Engineer: The target is a DUF2383 domain-containing protein from Emticicia, possibly just one domain of it: METEKIARELNYLIIHNLDAQEAYIEAAGSTASKDMRDAMLSEAEKRGSFARELQREVKALGEEVAEDVSLAAMWKNVMQGIRGWFRKPTDVRLVEECRQGDDETIVAYDTVLQLGEKFMPSSIYNIIIKQRKEIGLTYQALIKYHEQQLAH

The starting binder is this nanobody, numbered sequentially along its chain: QVQLVESGGGLVQAGASLRLSCAASGSIDYTVRYIMGWYRQAPGKQRELVAAISSSGAKTNYADSVKGRFTISRDRAKNMVYLQMNSLKPEDTAVYYCNFYMNKKGKLYQSWGQGTQVTVSS

Computed backbone of the complex, before any changes:
Amino acid sequence: METEKIARELNYLIIHNLDAQEAYIEAAGSTASKDMRDAMLSEAEKRGSFARELQREVKALGEEVAEDVSLAAMWKNVMQGIRGWFRKPTDVRLVEECRQGDDETIVAYDTVLQLGEKFMPSSIYNIIIKQRKEIGLTYQALIKYHEQQLAH
Amino acid sequence: QVQLVESGGGLVQAGASLRLSCAASGSIDYTVRYIMGWYRQAPGKQRELVAAISSSGAKTNYADSVKGRFTISRDRAKNMVYLQMNSLKPEDTAVYYCNFYMNKKGKLYQSWGQGTQVTVSS
């Protein structure tokens, strides 16, 4: 097993979870709904824990861990001058943005899992499987919320 | 240090499509979060953002003038970023630049490509 190759894939998933964590924190800060805020913060904490779990595995392999430097300030600089960039979106838009990000996260997890069980230790593979299942549950909940809002 | 090479520009008629490609090479650190994007500069105008995408691909943003017509995407394995430009208009005529923008250990780094010309005739 090549630890550098394994660590590369784990760091890829770490970055996805850090991006998701930031997205859920942003959504929590933007909604006026207490129930949605609490749900979004809970999901942000879960994604942070997924990132930390994978970071421990990268460190155990003796490889460099992806750092959790926020992209928020960089996005502000990139989007400087765009009209409405900082306008508060509706709860439906907040949920859709989280769903779109989680779609990419699910693709990332599935891509890594498709490398197969022989690519990495079974313990690491099982961590990824468990995290993928949890993310999938959230993804389905976001889809149902969006469909319910559009159907009404 | 990341080096960027754009390709795919050209002369097309209004309503046509083009796909721009940006190849990123050099020491890309897989432990670093970054944003890649496309900017454009028309003669006599300031360089402006067209579209941007996060290193994971999970977050994209577009200038209002191109929403619904342009799509940014990436190929992680090839370190490529693409801009699919549909329903092109004469006002899309510009030099298009690829940009790489990262934060490493609290320091901000930015790289630009040489640019590729897109000309849309009416």

Analyst: All structures and outcomes here come from computational prediction, so real binding may differ.

Engineer: True or false: the binder with Thr31Asn/Ala58Arg would outperform the starting baseline.

Analyst: False, the two are predicted to roughly tie, so the baseline stays. In CDR1, Asn31 trades threonine's contacts with target Glu64, Val65 and Ala66 for a hydrogen bond to Asn11. In CDR2, Arg58 reaches much further than alanine, forming a salt bridge with target Asp102 but also approaching the target's like-charged Arg47. Gains and costs may cancel.

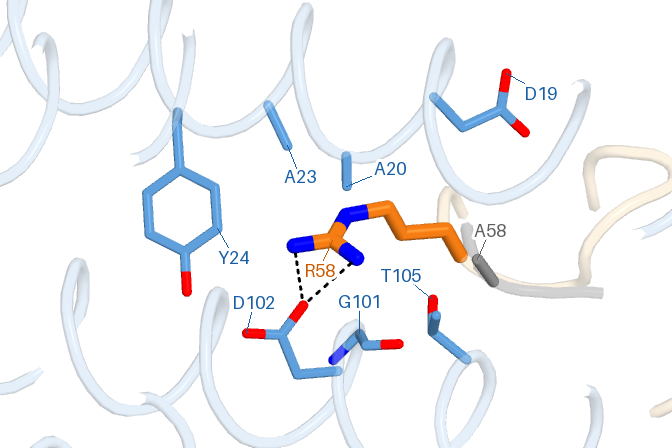
Ala58Arg near target Asp19, Gly101 and Asp102, with the old side chain gray, the new one orange and target residues blue. Dashes in these pictures mark polar contacts in a single prediction; the text goes by what most predictions agree on, which may be fewer bonds.

Engineer: Is Thr31Gln/Lys59Leu worth making?

Analyst: Probably not; binding is predicted to fall sharply, and the binder has no reliable placement. In the baseline, CDR2's Lys59 forms a salt bridge with target Glu26 and lies against Trp75. Leucine cannot supply that charge, though Gln31 could share the blame.

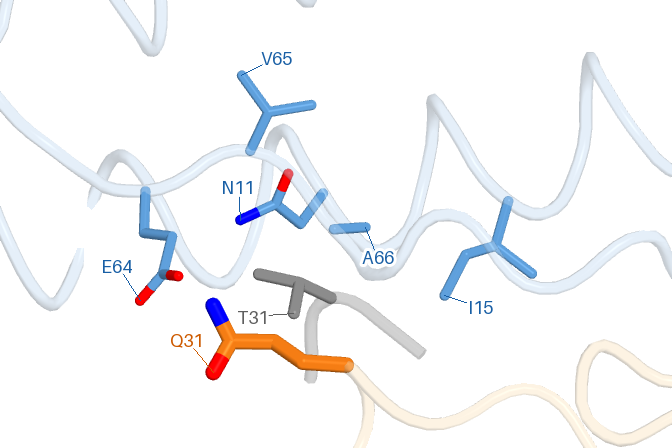
Thr31Gln near target Asn11, Glu64, Val65 and Ala66.

Engineer: How would you classify Lys59Met: enhancing, neutral or detrimental?

Analyst: Strongly detrimental to predicted affinity. Methionine keeps the contact with target Trp75 and adds Leu71, but the Glu26 salt bridge disappears. Since it resembles lysine in length and flexibility, the missing positive charge is the likely cause.

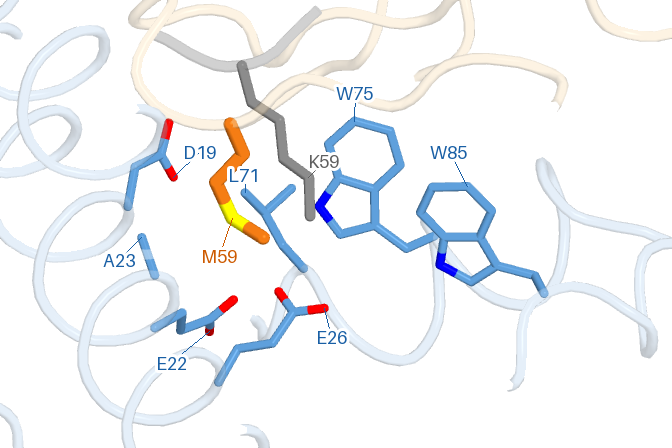
Lys59Met near target Glu26, Leu71 and Trp75.

Engineer: True or false: Ile35Trp/Lys59Trp would beat the baseline.

Analyst: False, it is predicted to do far worse, with no dependable docking arrangement. The binder's Ile35, in CDR1, normally nestles against target Met74, Trp75 and Val78. Tryptophan may crowd that hydrophobic patch, but position 59 also loses its charge, which could be enough alone.

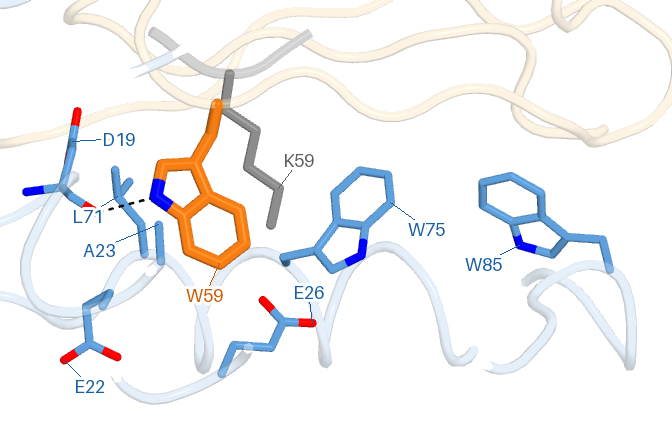
Lys59Trp near target Glu22, Glu26 and Trp75.

Engineer: I'm thinking about Ile35Leu/Tyr101Val. Worth it?

Analyst: Not for binding; little change is expected, and neither edit is kept. Leu35 meets the same target residues as isoleucine, as suits a similar hydrocarbon side chain. In CDR3, Val101 retains target Met74 but gives up Val78 and tyrosine's hydrogen bond to Asn77, while the binder's Leu108 now touches Asn77. The tyrosine seems dispensable in this combination.

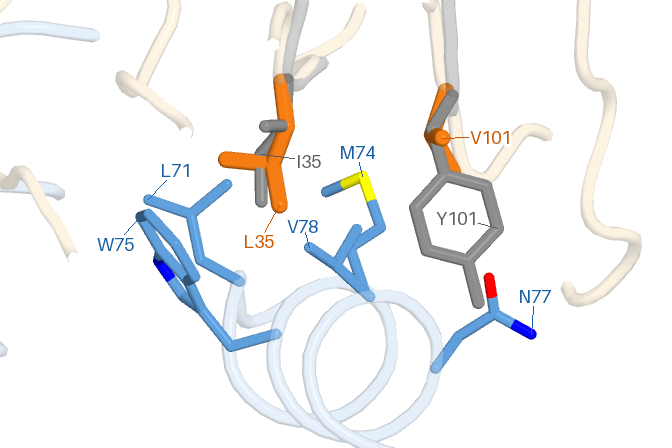
Ile35Leu/Tyr101Val near target Met74, Trp75, Asn77 and Val78.

Engineer: Classify Arg33Asn/Lys59Gly for me.

Analyst: Heavily detrimental in the prediction, which leaves the binder's position uncertain. CDR1's Arg33 normally pairs with target Asp19 and Glu22, hydrogen-bonds to the Val69 backbone and lies along Ile15, Leu18 and Leu71. Asparagine is short and neutral, and glycine has no side chain to reach Glu26. Both edits remove charge facing an acidic helix, so their costs cannot be separated.

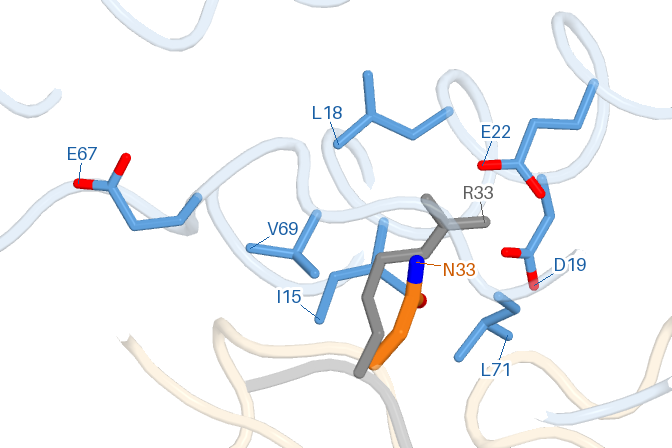
Arg33Asn near target Asp19, Glu22 and Val69, with the variant laid onto the earlier design's pose.

Engineer: True or false: Thr31Tyr/Lys59Leu would bind better than the baseline.

Analyst: False, it is predicted to underperform. Tyr31 rests against target Arg8 and Asn11, leaving threonine's partners and the backbone hydrogen bond to Glu67. Leu59 touches target Asp19, Ala23, Leu71 and Trp75 but has no salt bridge. The drop is smaller than with Thr31Gln/Lys59Leu, suggesting tyrosine suits position 31 better than glutamine in that setting.

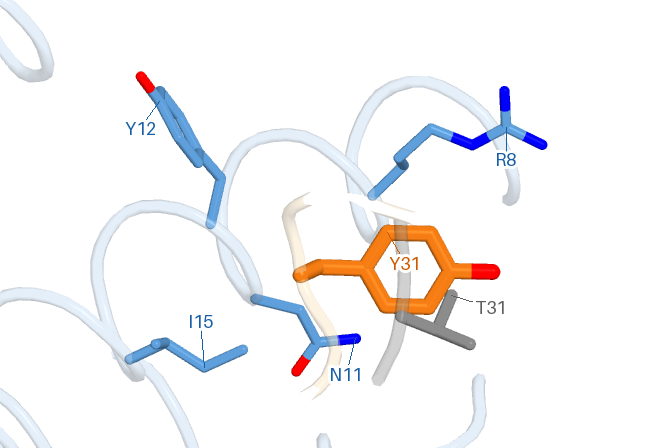
Thr31Tyr near target Arg8 and Asn11, with the old binder laid onto the new pose.

Engineer: Would Ser56Tyr/Asn61Arg be worthwhile?

Analyst: Probably not; a large loss of binding is predicted. CDR2's small Ser56 hydrogen-bonds to target Asp19 through its side chain and to His16 through its backbone. Tyrosine still touches His16 but loses both bonds. Arg61, also in CDR2, keeps asparagine's partners, target Trp75 and Met79, while bringing charge to a hydrophobic surface. Either change could hurt.

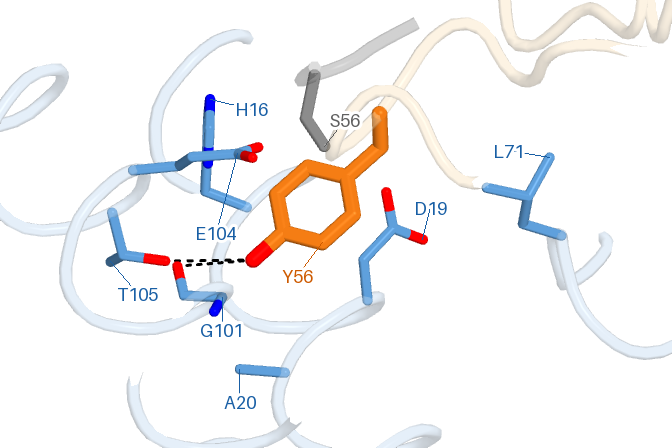
Ser56Tyr near target His16, Asp19 and Ala20.

Engineer: Is Lys59Arg enhancing, neutral or detrimental?

Analyst: Enhancing, by prediction, and it becomes the baseline. Arginine preserves the salt bridge with target Glu26 and the Trp75 contact, and also lies against Asp19 and Ala23. Leucine reached those residues too, so the benefit probably comes from combining broader contact with positive charge.

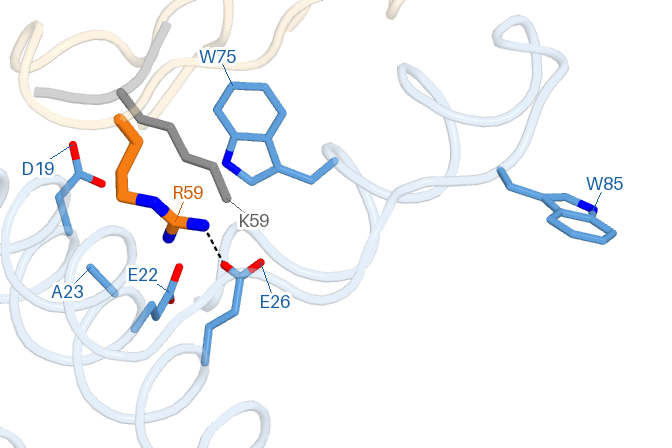
Lys59Arg near target Asp19, Ala23, Glu26 and Trp75.

Engineer: True or false: Thr31Asn/Ile35His would improve on this baseline.

Analyst: False, it is predicted to fall far behind, without a trustworthy bound position. Histidine puts a polar ring where Ile35 meets target Met74, Trp75 and Val78. Asn31 appeared earlier in a tie, so I suspect His35 more, although neither edit is isolated.

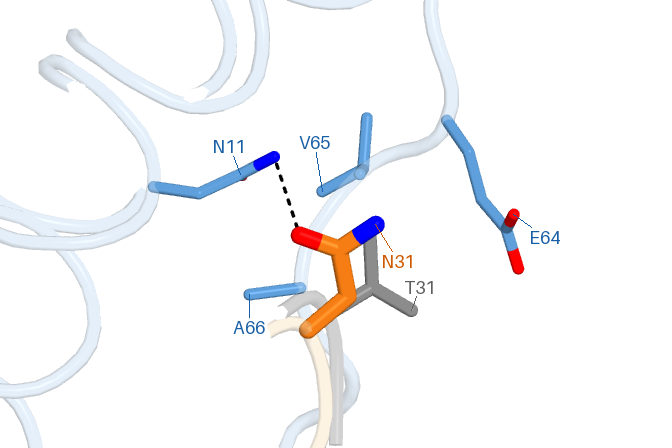
Thr31Asn near target Asn11, Glu64, Val65 and Ala66.

Engineer: What about Arg59Lys/Leu108Glu? Worth it?

Analyst: Probably not; binding is expected to weaken. In CDR3, Leu108 has no consistent target partner, whereas Glu108 hydrogen-bonds to Asn77. Lys59 keeps the Glu26 salt bridge but loses target Asp19 and Ala23, and the binder's Ser54 loses its hydrogen bond to Asp19. Undoing the arginine could explain the decline, leaving glutamate's own effect unclear.

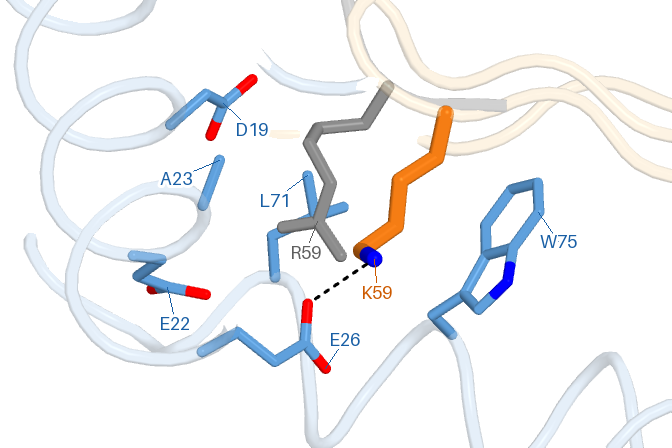
Arg59Lys near target Asp19, Ala23, Glu26 and Trp75.

Engineer: How does Thr31Lys classify?

Analyst: Detrimental to modelled affinity. Lysine loses threonine's contact with target Val65, but gains a salt bridge with Glu64, contact with Asn11 and a backbone hydrogen bond to Glu67. That looks favorable, so the contacts don't explain the loss. An added salt bridge is no guarantee of improvement.

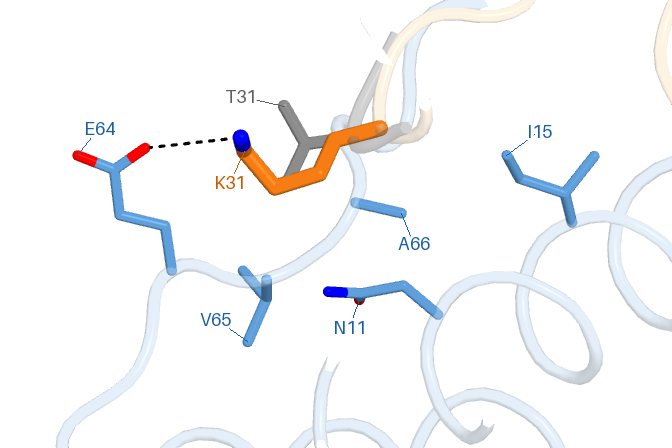
Thr31Lys near target Asn11, Glu64 and Ala66.

Engineer: True or false: Ser55Lys/Asn61Tyr would outperform the baseline.

Analyst: False, it is predicted to do much worse, and how it would sit is unresolved. CDR2's Ser55 only grazes target Tyr12 and Ile15, while Asn61 meets Trp75 and Met79. A long charged lysine or a rigid tyrosine ring might fit poorly, but I can't tell which matters.

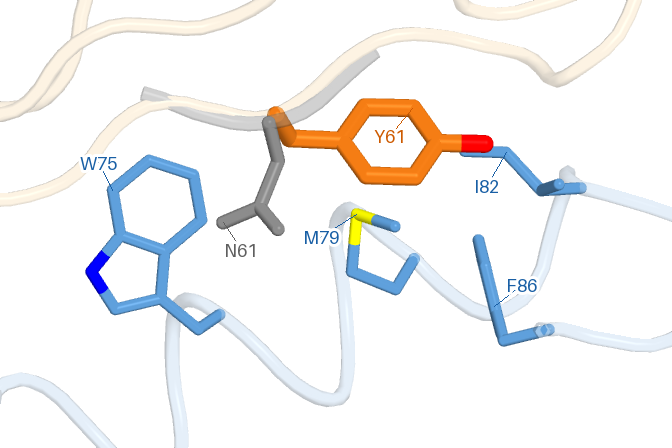
Asn61Tyr near target Trp75, Met79 and Ile82, with the variant laid onto the earlier design's pose.

Engineer: Is Asn61Met worth a try?

Analyst: Not for binding; it is predicted to stay about level, so Asn61 remains. Flexible, nonpolar methionine extends the contact from target Trp75 and Met79 to Val78 and Ile82. Meanwhile, the binder's Ala52 loses target Trp75 and its Tyr30 loses target Arg8, possibly offsetting that gain.

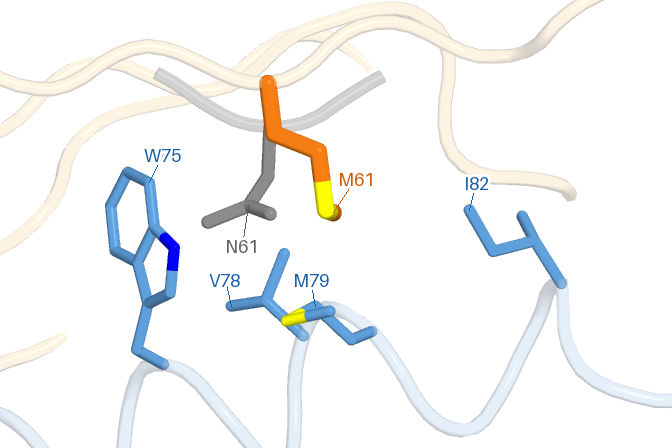
Asn61Met near target Trp75, Val78, Met79 and Ile82.

Engineer: Where does Ala58Val/Tyr101Gln fall: enhancing, neutral or detrimental?

Analyst: Enhancing for predicted affinity, and both edits join the baseline. Where alanine touches only target Gly101, Val58 also meets His16, Asp19 and Ala20, plausibly filling spare room. Gln101 loses the hydrogen bond to target Asn77 and merely brushes Met74 and Val78, and the binder's Arg59 lets go of Asp19. The contacts point toward valine, but the gain belongs to the pair.

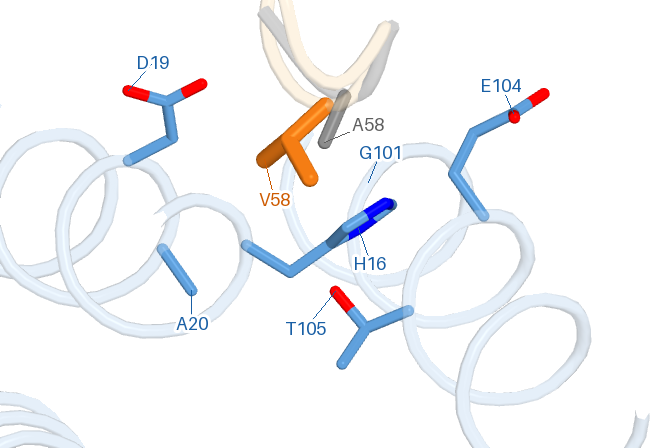
Ala58Val near target His16, Asp19, Ala20 and Gly101.

Engineer: True or false: Ala52Val/Met102Ile would beat that baseline.

Analyst: True, it is predicted to bind better, and both edits are kept. In CDR2, Val52 adds target Val78 to alanine's contact with Trp75, a modest enlargement suited to a hydrophobic patch. CDR3 position 102 only skims target Met74 with either side chain. The binder's Asp29 also moves away from the like-charged target Glu64, and Thr31 loses contact with it. Neither edit can take sole credit.

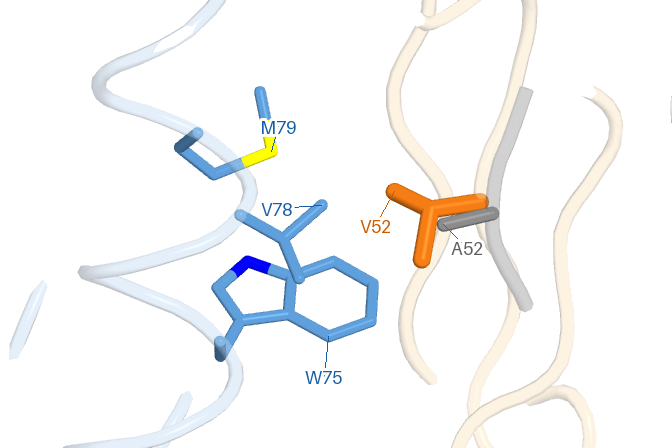
Ala52Val near target Trp75, Val78 and Met79.

Engineer: Which design comes out best overall?

Analyst: The one carrying Ala52Val/Ala58Val/Lys59Arg/Tyr101Gln/Met102Ile, which has a confidently modelled interface and is predicted to bind far better than the start: QVQLVESGGGLVQAGASLRLSCAASGSIDYTVRYIMGWYRQAPGKQRELVAVISSSGVRTNYADSVKGRFTISRDRAKNMVYLQMNSLKPEDTAVYYCNFQINKKGKLYQSWGQGTQVTVSS

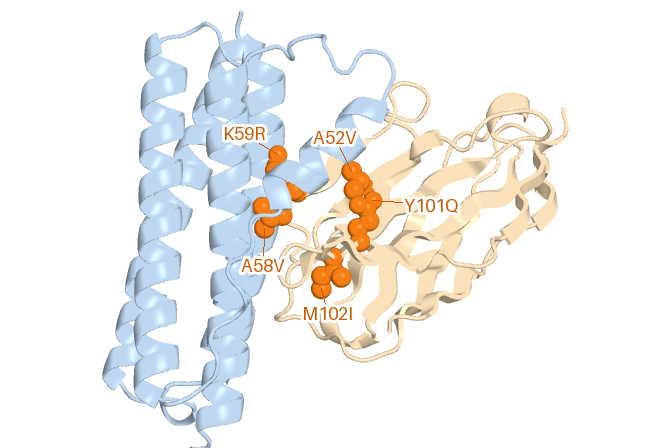
The whole final complex, with the target pale blue, the binder pale orange and side chains that differ from the start as orange spheres.

Engineer: So what does this target want from a binder?

Analyst: The predictions favor long, positive side chains facing its acidic helix: binder Arg33 against Asp19 and Glu22, and Arg59 against Glu26. Position 59 has the clearest evidence, with arginine ahead of lysine and methionine far behind. Nearby, the binder's small Ser54 and Ser56 hydrogen-bond to target Asp19, while its framework Arg76 and Asp64 pair with target Glu9 and Arg87.

The target's hydrophobic surface around Met74, Trp75 and Val78 appears to suit compact nonpolar partners, namely binder Ile35, Leu49 and Val52. Binder Val58 offers similar filling beside target Ala20 and Gly101, although both valines arrive with companion edits. Binder position 101 seems not to need tyrosine.

The predictions argue against removing the charge at binder position 59 or placing lysine at 31. More tentatively, since the evidence comes from paired edits, they discourage losing Arg33, putting tryptophan or histidine at 35, enlarging the serines at 55 and 56, or using arginine or tyrosine at 61.